# Side-chain replacements in a nanobody against ribosomal protein L7Ae/L30e/S12e/Gadd45

The target was the ribosomal protein L7Ae/L30e/S12e/Gadd45 from Bacillota.

Target sequence: MTQKAYDMLGLAQRAGKLISGEAAVEANLHKGKGKLVILANDASARTKNKFIQLAGLTGVQHIIAGDKMRFGISLGKSPRSVLCITDEGFARRIKELFSSNL

Starting nanobody, numbered sequentially along the chain: EVQLVESGGGLVQPGGSLRLSCAASGFTFSRYQMGWFRQAPGQEREFVALILWNGGKTDYSDSAKGRFTISRDNAKNTVYLQMNSLKPEDTGVYFCAAALSITIEREPKYWLYWGQGTQVTVSS

In silico complex, binder last:
Amino acid sequence: MTQKAYDMLGLAQRAGKLISGEAAVEANLHKGKGKLVILANDASARTKNKFIQLAGLTGVQHIIAGDKMRFGISLGKSPRSVLCITDEGFARRIKELFSSNL
Amino acid sequence: EVQLVESGGGLVQPGGSLRLSCAASGFTFSRYQMGWFRQAPGQEREFVALILWNGGKTDYSDSAKGRFTISRDNAKNTVYLQMNSLKPEDTGVYFCAAALSITIEREPKYWLYWGQGTQVTVSS
């Protein structure tokens, strides 16, 4: 995961377009407001499976990338296992940064 | 209702070829990573090939690389697996699957939808 991708997460956070943490992301997905779920590589298998399934039930795409510590630093928070982007524009830009040129 | 329907399996001699097809319905096909997995008797389901939702990248297991080609036709909601130079070791049930992962995902447990499978038998 590149520094550009972490910087974009920080921008999304400052813009109020990123939710972080298991409880908050779960609640957001139940409300149908998620656009992209991001899971840390070092999140537990239980956490990964839970949020992949929750995102799938609502048709939300996901990424497994980065790590908990780096997510926390990018957001100015403690380590985070799961993030959710709530804005389509930010989600599209982040997907471009992760999926490499095709 | 989501459906993934495989076809094209059968009995073939070693060195032969088969083309598998998987017709998808009930979801927005262009948003999904599509893949093929296989399962031999007494074995766990294993990754064979995948293609990302935007068609730009493919990935293959070591055993498939150079012999198998995955492709997709988003206009027809169909994914294909061309299998050449088939070996007895390729025998098994081949499953079409769909996932919402943006990046390469080889782990079967993270794939959301699965077909019923089509039998491929490579034998003299």

All structures were modelled, and every effect on binding was predicted from those models rather than measured.

## Mutant 1

Replacing Leu100 in CDR3 with Lys made predicted binding far weaker than in the starting design, the first reference. The leucine had rested against target Gly56, Gly59, Val60 and Gln61, while its backbone hydrogen-bonded to that of target His62. With lysine, the nanobody could not be placed reliably. A charged side chain probably paid too much to shed its water on a patch offering no compensating charge.

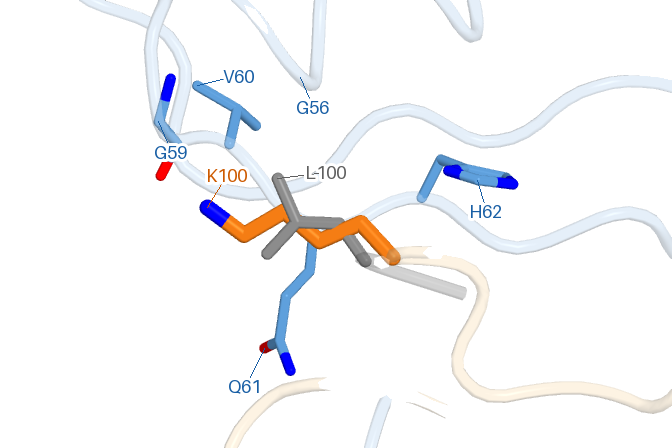
Leu100 to Lys beside target Gly56 and Gly59 through His62, with the old side chain gray, the new one orange and target residues blue. Dashes in these pictures mark polar contacts in a single prediction; a bond that most other predictions lack is treated as absent in the text.

## Mutant 2

Ile102 to Val, also in CDR3, ranked better and became the reference. Like isoleucine, valine lay against target Gln61, Ile63 and Lys95 and made a main-chain hydrogen bond with target His62, so the contacts alone did not explain the gain. Valine keeps the beta-branching that suits an extended backbone but is one carbon smaller, and may have fitted the space more comfortably.

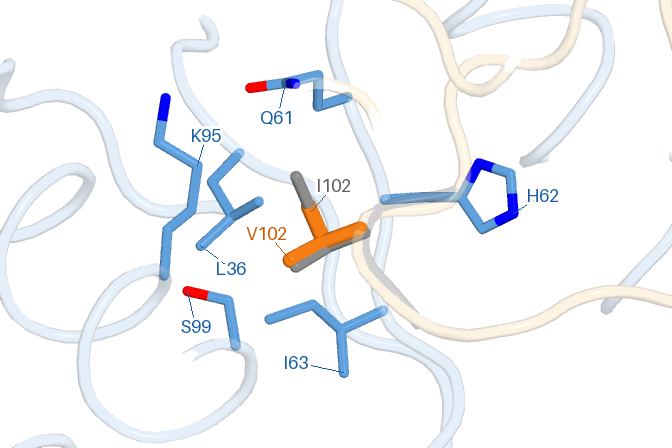
Ile102 to Val among target Leu36, Gln61, His62, Ile63 and Lys95.

## Mutant 3

Trp53 to Gly in CDR2 and Ser101 to Gly in CDR3 were together predicted to be very harmful. In the reference, the tryptophan leaned on target Lys95 and the serine on target His62; the mutant gave no trustworthy complex. Glycine removes a side chain and loosens the backbone, and either effect, at either position, could have been responsible.

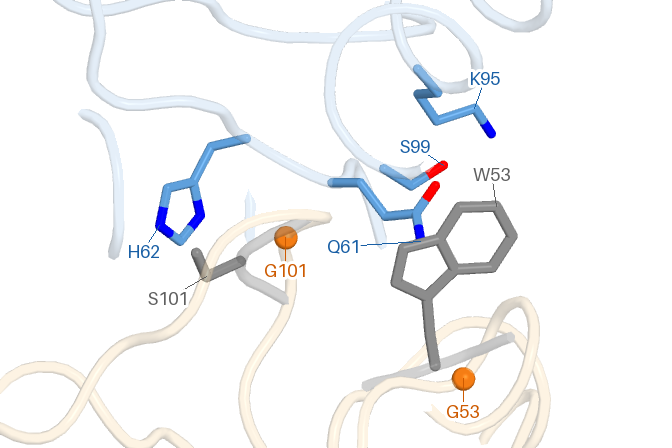
Trp53 to Gly and Ser101 to Gly, laid onto the reference pose, near target Gln61, His62, Lys95 and Ser99.

## Mutant 4

With Arg31 to Glu in CDR1, Lys57 to Arg in CDR2 and Leu112 to Thr in CDR3, computed binding went down sharply. Glu31 kept the backbone hydrogen bond to target Gln61 and removed a positive charge near target Lys95, but lost the arginine's packing against that glutamine. Lys57 had lain against target Leu102 and hydrogen-bonded to its backbone, whereas Arg57 only grazed target Asn101. Thr112 gave up the leucine's light contact with target Ile52, Gln53 and Gly56. These losses may have added up, despite a new contact between binder Trp53 and target Ser99.

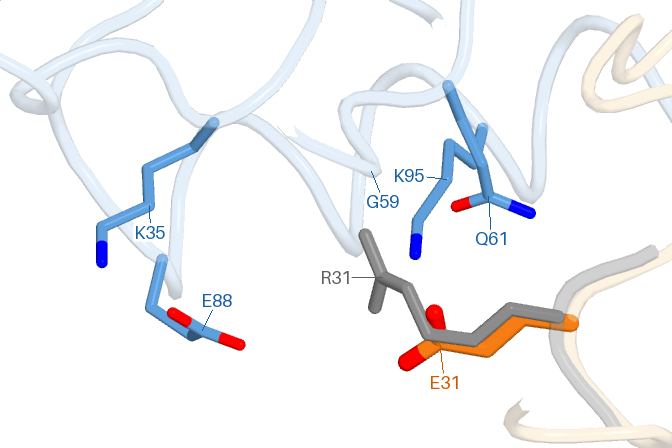
Arg31 to Glu with target Lys35, Gly59, Gln61, Glu88 and Lys95.

## Mutant 5

Tyr32 to Ser in CDR1, combined with Ser101 to Val and Leu112 to Ser in CDR3, underperformed badly in silico. Tyr32 had only brushed target Gly59, and Leu112 the target helix around Gln53, while Ser101 sat directly against target His62. No dependable binding mode emerged. Valine may have crowded the histidine, or the serines may have withdrawn hydrophobic support from the loops, but the effects could not be separated.

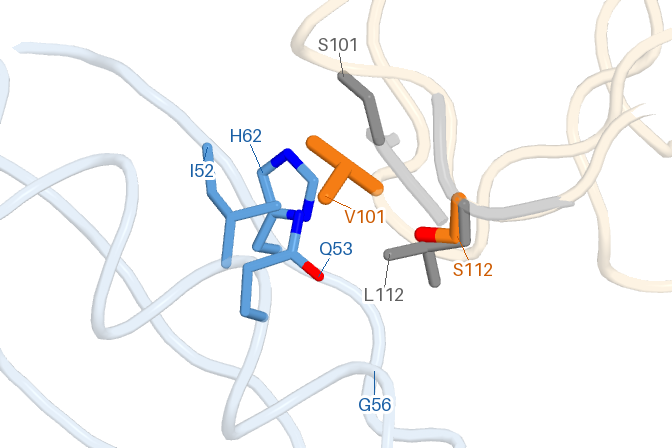
Leu112 to Ser and Ser101 to Val, laid onto the reference pose, with target Ile52, Gln53, Gly56 and His62.

## Mutant 6

Arg31 to Lys in CDR1 and Lys109 to Arg in CDR3 gave stronger predicted binding, and both passed into the reference. Lys31 retained the backbone hydrogen bond to target Gln61 and added one to the backbone of target Gly59. It no longer packed against the glutamine, but it also avoided the arginine's close approach to the like charge of target Lys95.

Binder position 109 stayed peripheral, its faint contacts shifting from target Asn49 and Gln53 to Ala45 and Asn49, and binder Trp53 lost its packing against target Lys95. The changes at position 31 offered the likelier explanation, although neither replacement was tested alone.

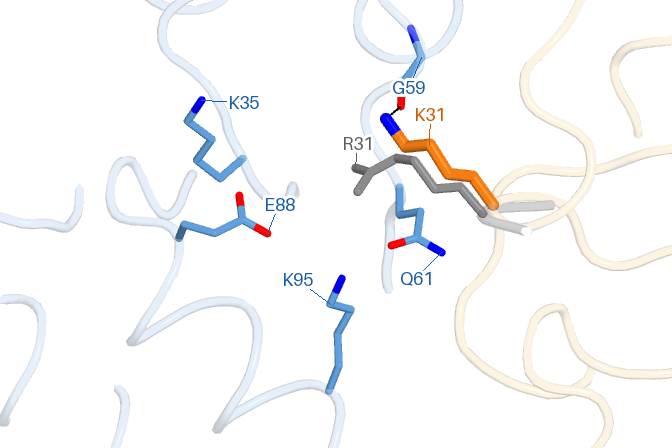
Arg31 to Lys with target Lys35, Gly59, Gln61, Glu88 and Lys95.

## Mutant 7

The CDR2 pair Gly56 to Lys and Lys57 to Arg was predicted to be harmless, with no clear benefit, and the reference was kept. Binder position 56 had no lasting target contact as either residue, and Arg57 rested on target Leu102 as the lysine had. The unchanged ranking matched the unchanged contacts.

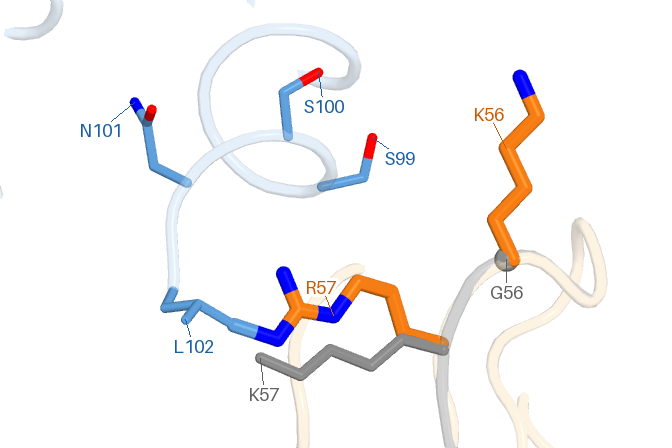
Gly56 to Lys and Lys57 to Arg near target Ser99 through Leu102.

## Mutant 8

Lys31 to Ser in CDR1, with Val102 to Met and Tyr110 to Gln in CDR3, ranked far worse. All three original residues were engaged: Lys31 hydrogen-bonded to target Gly59 and Gln61, Val102 nestled against target Ile63 and its neighbours, and Tyr110 covered target Lys48, Ile52 and Ile64. The mutant's placement was too uncertain to interpret. Serine's short reach, methionine's length and the loss of an aromatic ring from a largely hydrophobic patch were all plausible causes.

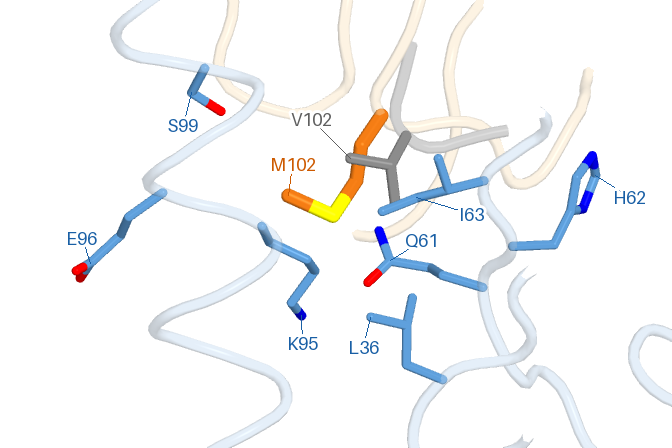
Val102 to Met, laid onto the reference pose, among target Leu36, Gln61, His62, Ile63 and Lys95.

## Mutant 9

Lys57 to Arg, Val102 to Ile and Leu112 to Val together made predicted binding much weaker. Arg57 only skimmed target Leu102, Ile102 kept valine's contacts, and Val112 traded packing against target Gln53 for a slight touch on target Gly56. Binder Leu100 gained contact with that glycine, while binder Tyr110 left target Lys48 and hydrogen-bonded to target Asn49. Undoing the gain of mutant 2 probably contributed, and the shorter side chain at binder position 112 may have added to the loss.

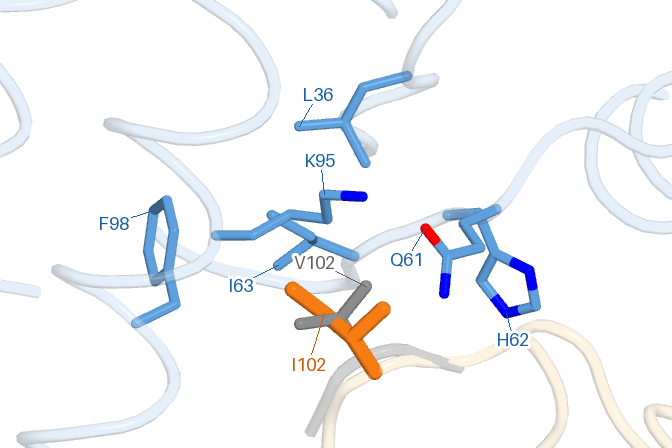
Val102 to Ile among target Leu36, Gln61, His62, Ile63, Lys95 and Phe98.

## Mutant 10

Gly56 to Lys in CDR2 plus Ile104 to Pro in CDR3 sent computed binding far down. Neither position held a steady contact with the target before or after, so direct contacts gave no explanation. An indirect effect on loop shape was possible, since losing glycine and introducing proline both restrict the backbone.

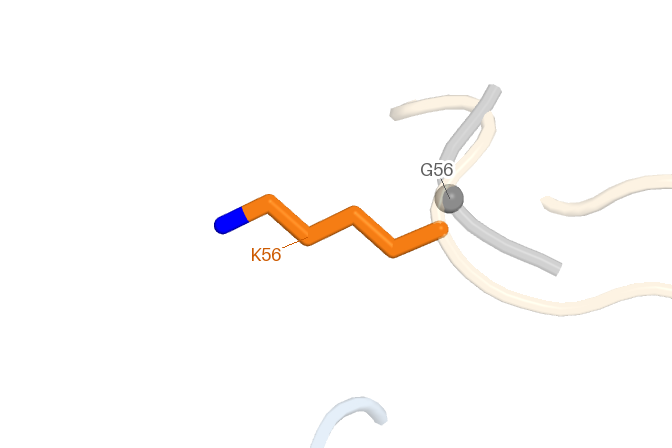
Gly56 to Lys, with no target residue close enough to be drawn.

## Mutant 11

Ile104 to Pro on its own ranked worse than the reference, though less severely than mutant 10. Again, neither side chain settled against the target. In this setting proline may have constrained CDR3 without earning a contact in return. The comparison also suggested that binder Lys56, although tolerated in mutant 7, had deepened the loss in mutant 10.

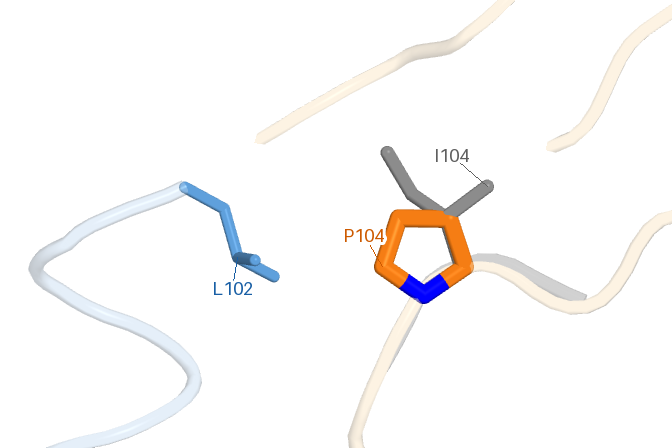
Ile104 to Pro with target Leu102.

## Mutant 12

Leu100 to Arg and Tyr113 to Gly, both in CDR3, were predicted to be strongly harmful. Leu100 had lain along target Gly59, Val60 and Gln61, whereas Tyr113 made only glancing contact with target Gly56. No convincing complex was obtained. The resemblance to mutant 1 pointed to the charged residue at binder position 100, though removing the tyrosine could also have unsettled the loop's base.

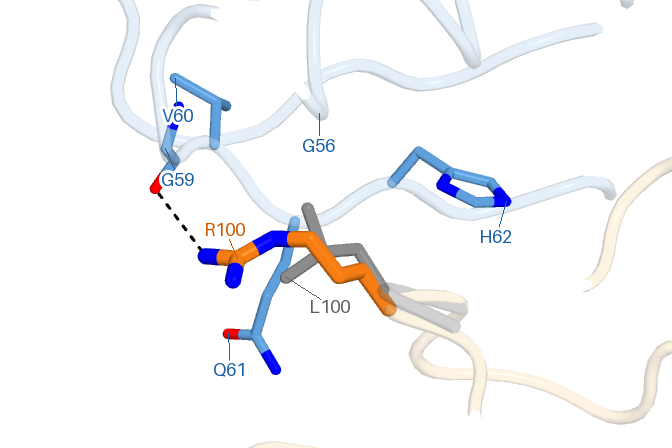
Leu100 to Arg beside target Gly56 and Gly59 through His62.

## Mutant 13

The CDR3 replacements Arg109 to Lys and Leu112 to Met underperformed the reference in silico. Lys109 lost the arginine's faint contacts with target Ala45 and Asn49, and Met112 lay on target Gly56 where leucine had met target Gln53. Although charge and hydrophobicity were conserved, the pair perhaps matched the shape of this target helix less well.

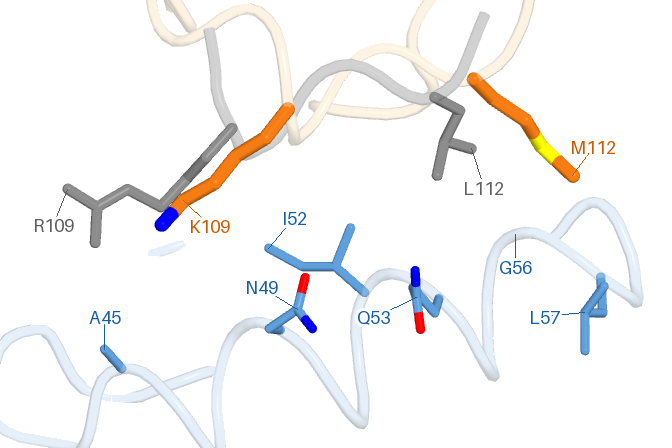
Arg109 to Lys and Leu112 to Met along target Ala45, Asn49, Ile52, Gln53 and Gly56.

## Mutant 14

Lys57 to Val in CDR2 and Arg109 to Leu in CDR3 left predicted binding about the same, and neither was retained. Val57 lost the contact with target Leu102, while Leu109 just reached target Asn49. Unless opposing effects cancelled, neither positive charge mattered much at these edges of the interface.

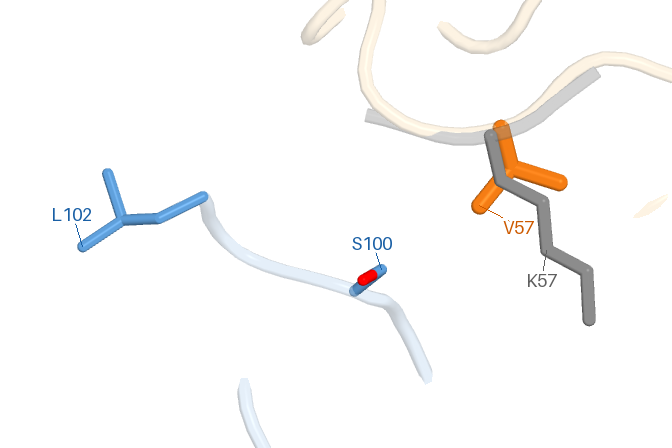
Lys57 to Val near target Ser100 and Leu102.

## Mutant 15

Leu100 to Tyr ranked far worse. Leucine had fitted against target Gly59 through Gln61 with its backbone bonded to target His62, but tyrosine left the nanobody without a well-defined position. Because tyrosine is uncharged, charge could not account for every failure here. Lysine, arginine and tyrosine are all longer than leucine and end in polar groups, suggesting that the site preferred a compact aliphatic side chain.

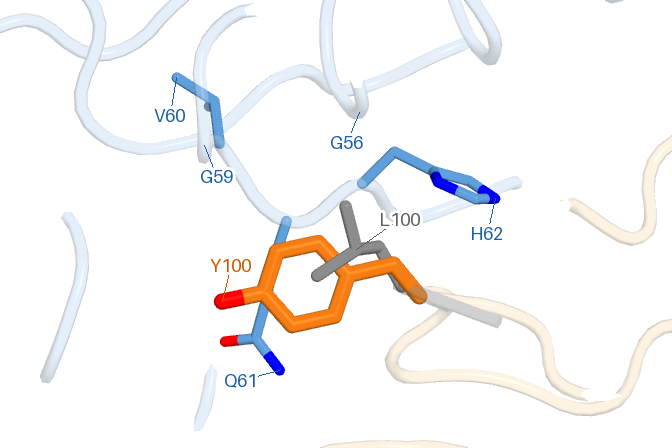
Leu100 to Tyr beside target Gly56 and Gly59 through His62.

## Mutant 16

With Val102 to Met alone, computed binding fell steeply. Methionine preserved the contacts with target Gln61, Ile63 and Lys95 and the main-chain bond to target His62, but neighbouring binder Thr103 came away from target Phe98. The longer, unbranched side chain may have displaced the adjoining loop. Valine had now outranked both isoleucine and methionine, consistent with limited room, and this replacement could have explained much of the loss in mutant 8.

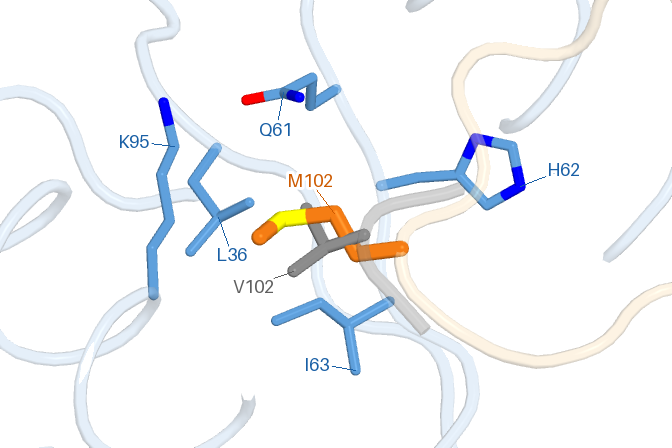
Val102 to Met among target Leu36, Gln61, His62, Ile63 and Lys95.

## Mutant 17

Lys57 to Ser in CDR2 was predicted to be essentially neutral, so the reference stood. The short serine gave up the lysine's packing against target Leu102 at no evident cost. This supported the reading of mutant 14, that the contact was dispensable.

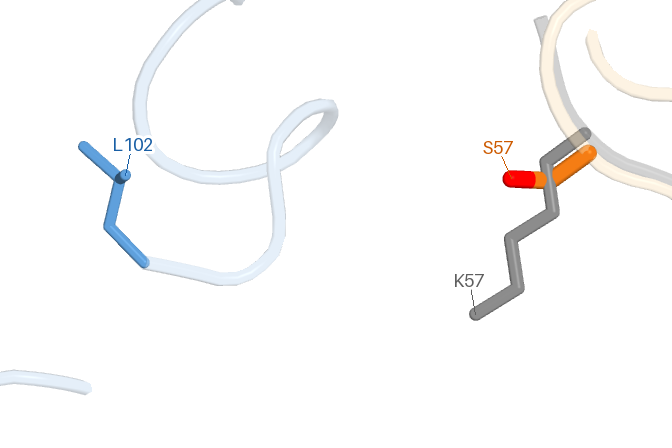
Lys57 to Ser with target Leu102.

## Mutant 18

Lys57 to Arg in CDR2, with Ala99 to Thr and Ile104 to Pro in CDR3, outperformed the reference in silico, and all three were kept. Arg57 maintained the contact with target Leu102. Thr99 lightly met target His62 and Pro104 settled against target Leu102, where neither predecessor had held a steady contact. Binder Leu112 also gained packing against target Ile52.

Proline had been unfavourable alone, so its effect seemed to depend on its companions. Threonine may have adjusted CDR3 enough to bring the proline ring to the target, but it was never tested separately, and the credit belonged to the combination.

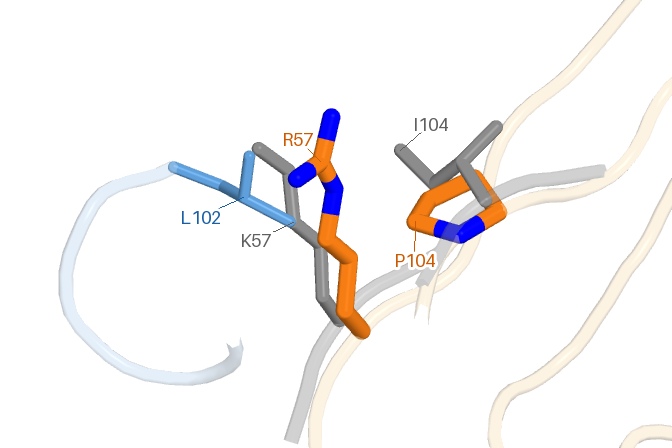
Lys57 to Arg and Ile104 to Pro with target Leu102.

## The final design and what the target favours

Mutant 18 was the best design overall, ranking far better than the start with a confidently modelled interface. It carried Arg31 to Lys, Lys57 to Arg, Ala99 to Thr, Ile102 to Val, Ile104 to Pro and Lys109 to Arg.

Final sequence: EVQLVESGGGLVQPGGSLRLSCAASGFTFSKYQMGWFRQAPGQEREFVALILWNGGRTDYSDSAKGRFTISRDNAKNTVYLQMNSLKPEDTGVYFCAATLSVTPEREPRYWLYWGQGTQVTVSS

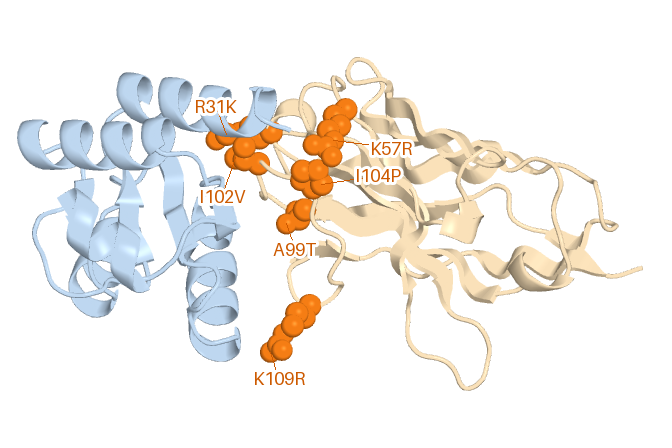
The whole final complex, with the target pale blue, the binder pale orange and side chains that differ from the start as orange spheres.

The predictions favoured a CDR3 running along the target strand at His62, held by backbone hydrogen bonds from binder positions 100 and 102. Closely sized aliphatic side chains did best there: leucine at 100 against target Gly59 through Gln61, and valine at 102 against target Gln61, Ile63 and Lys95.

Around this core, the favoured design placed Ser101 on target His62, Thr103 on target Phe98, Tyr110 on target Lys48, Ile52 and Ile64, and Leu112 on target Ile52 and Gln53. Every mutant that altered binder Ser101, Tyr110 or Leu112 ranked lower, though always alongside other replacements. At binder position 31, lysine appeared to suit the backbone of target Gly59 while staying clear of target Lys95. Binder positions 57 and 109 were more forgiving, and Pro104 was favoured only in company with Thr99 and Arg57.

The predictions argued most clearly against charged or bulky polar residues at binder position 100 and side chains larger than valine at 102, and more tentatively against trading the surrounding aromatic and aliphatic residues for glycine or small polar ones.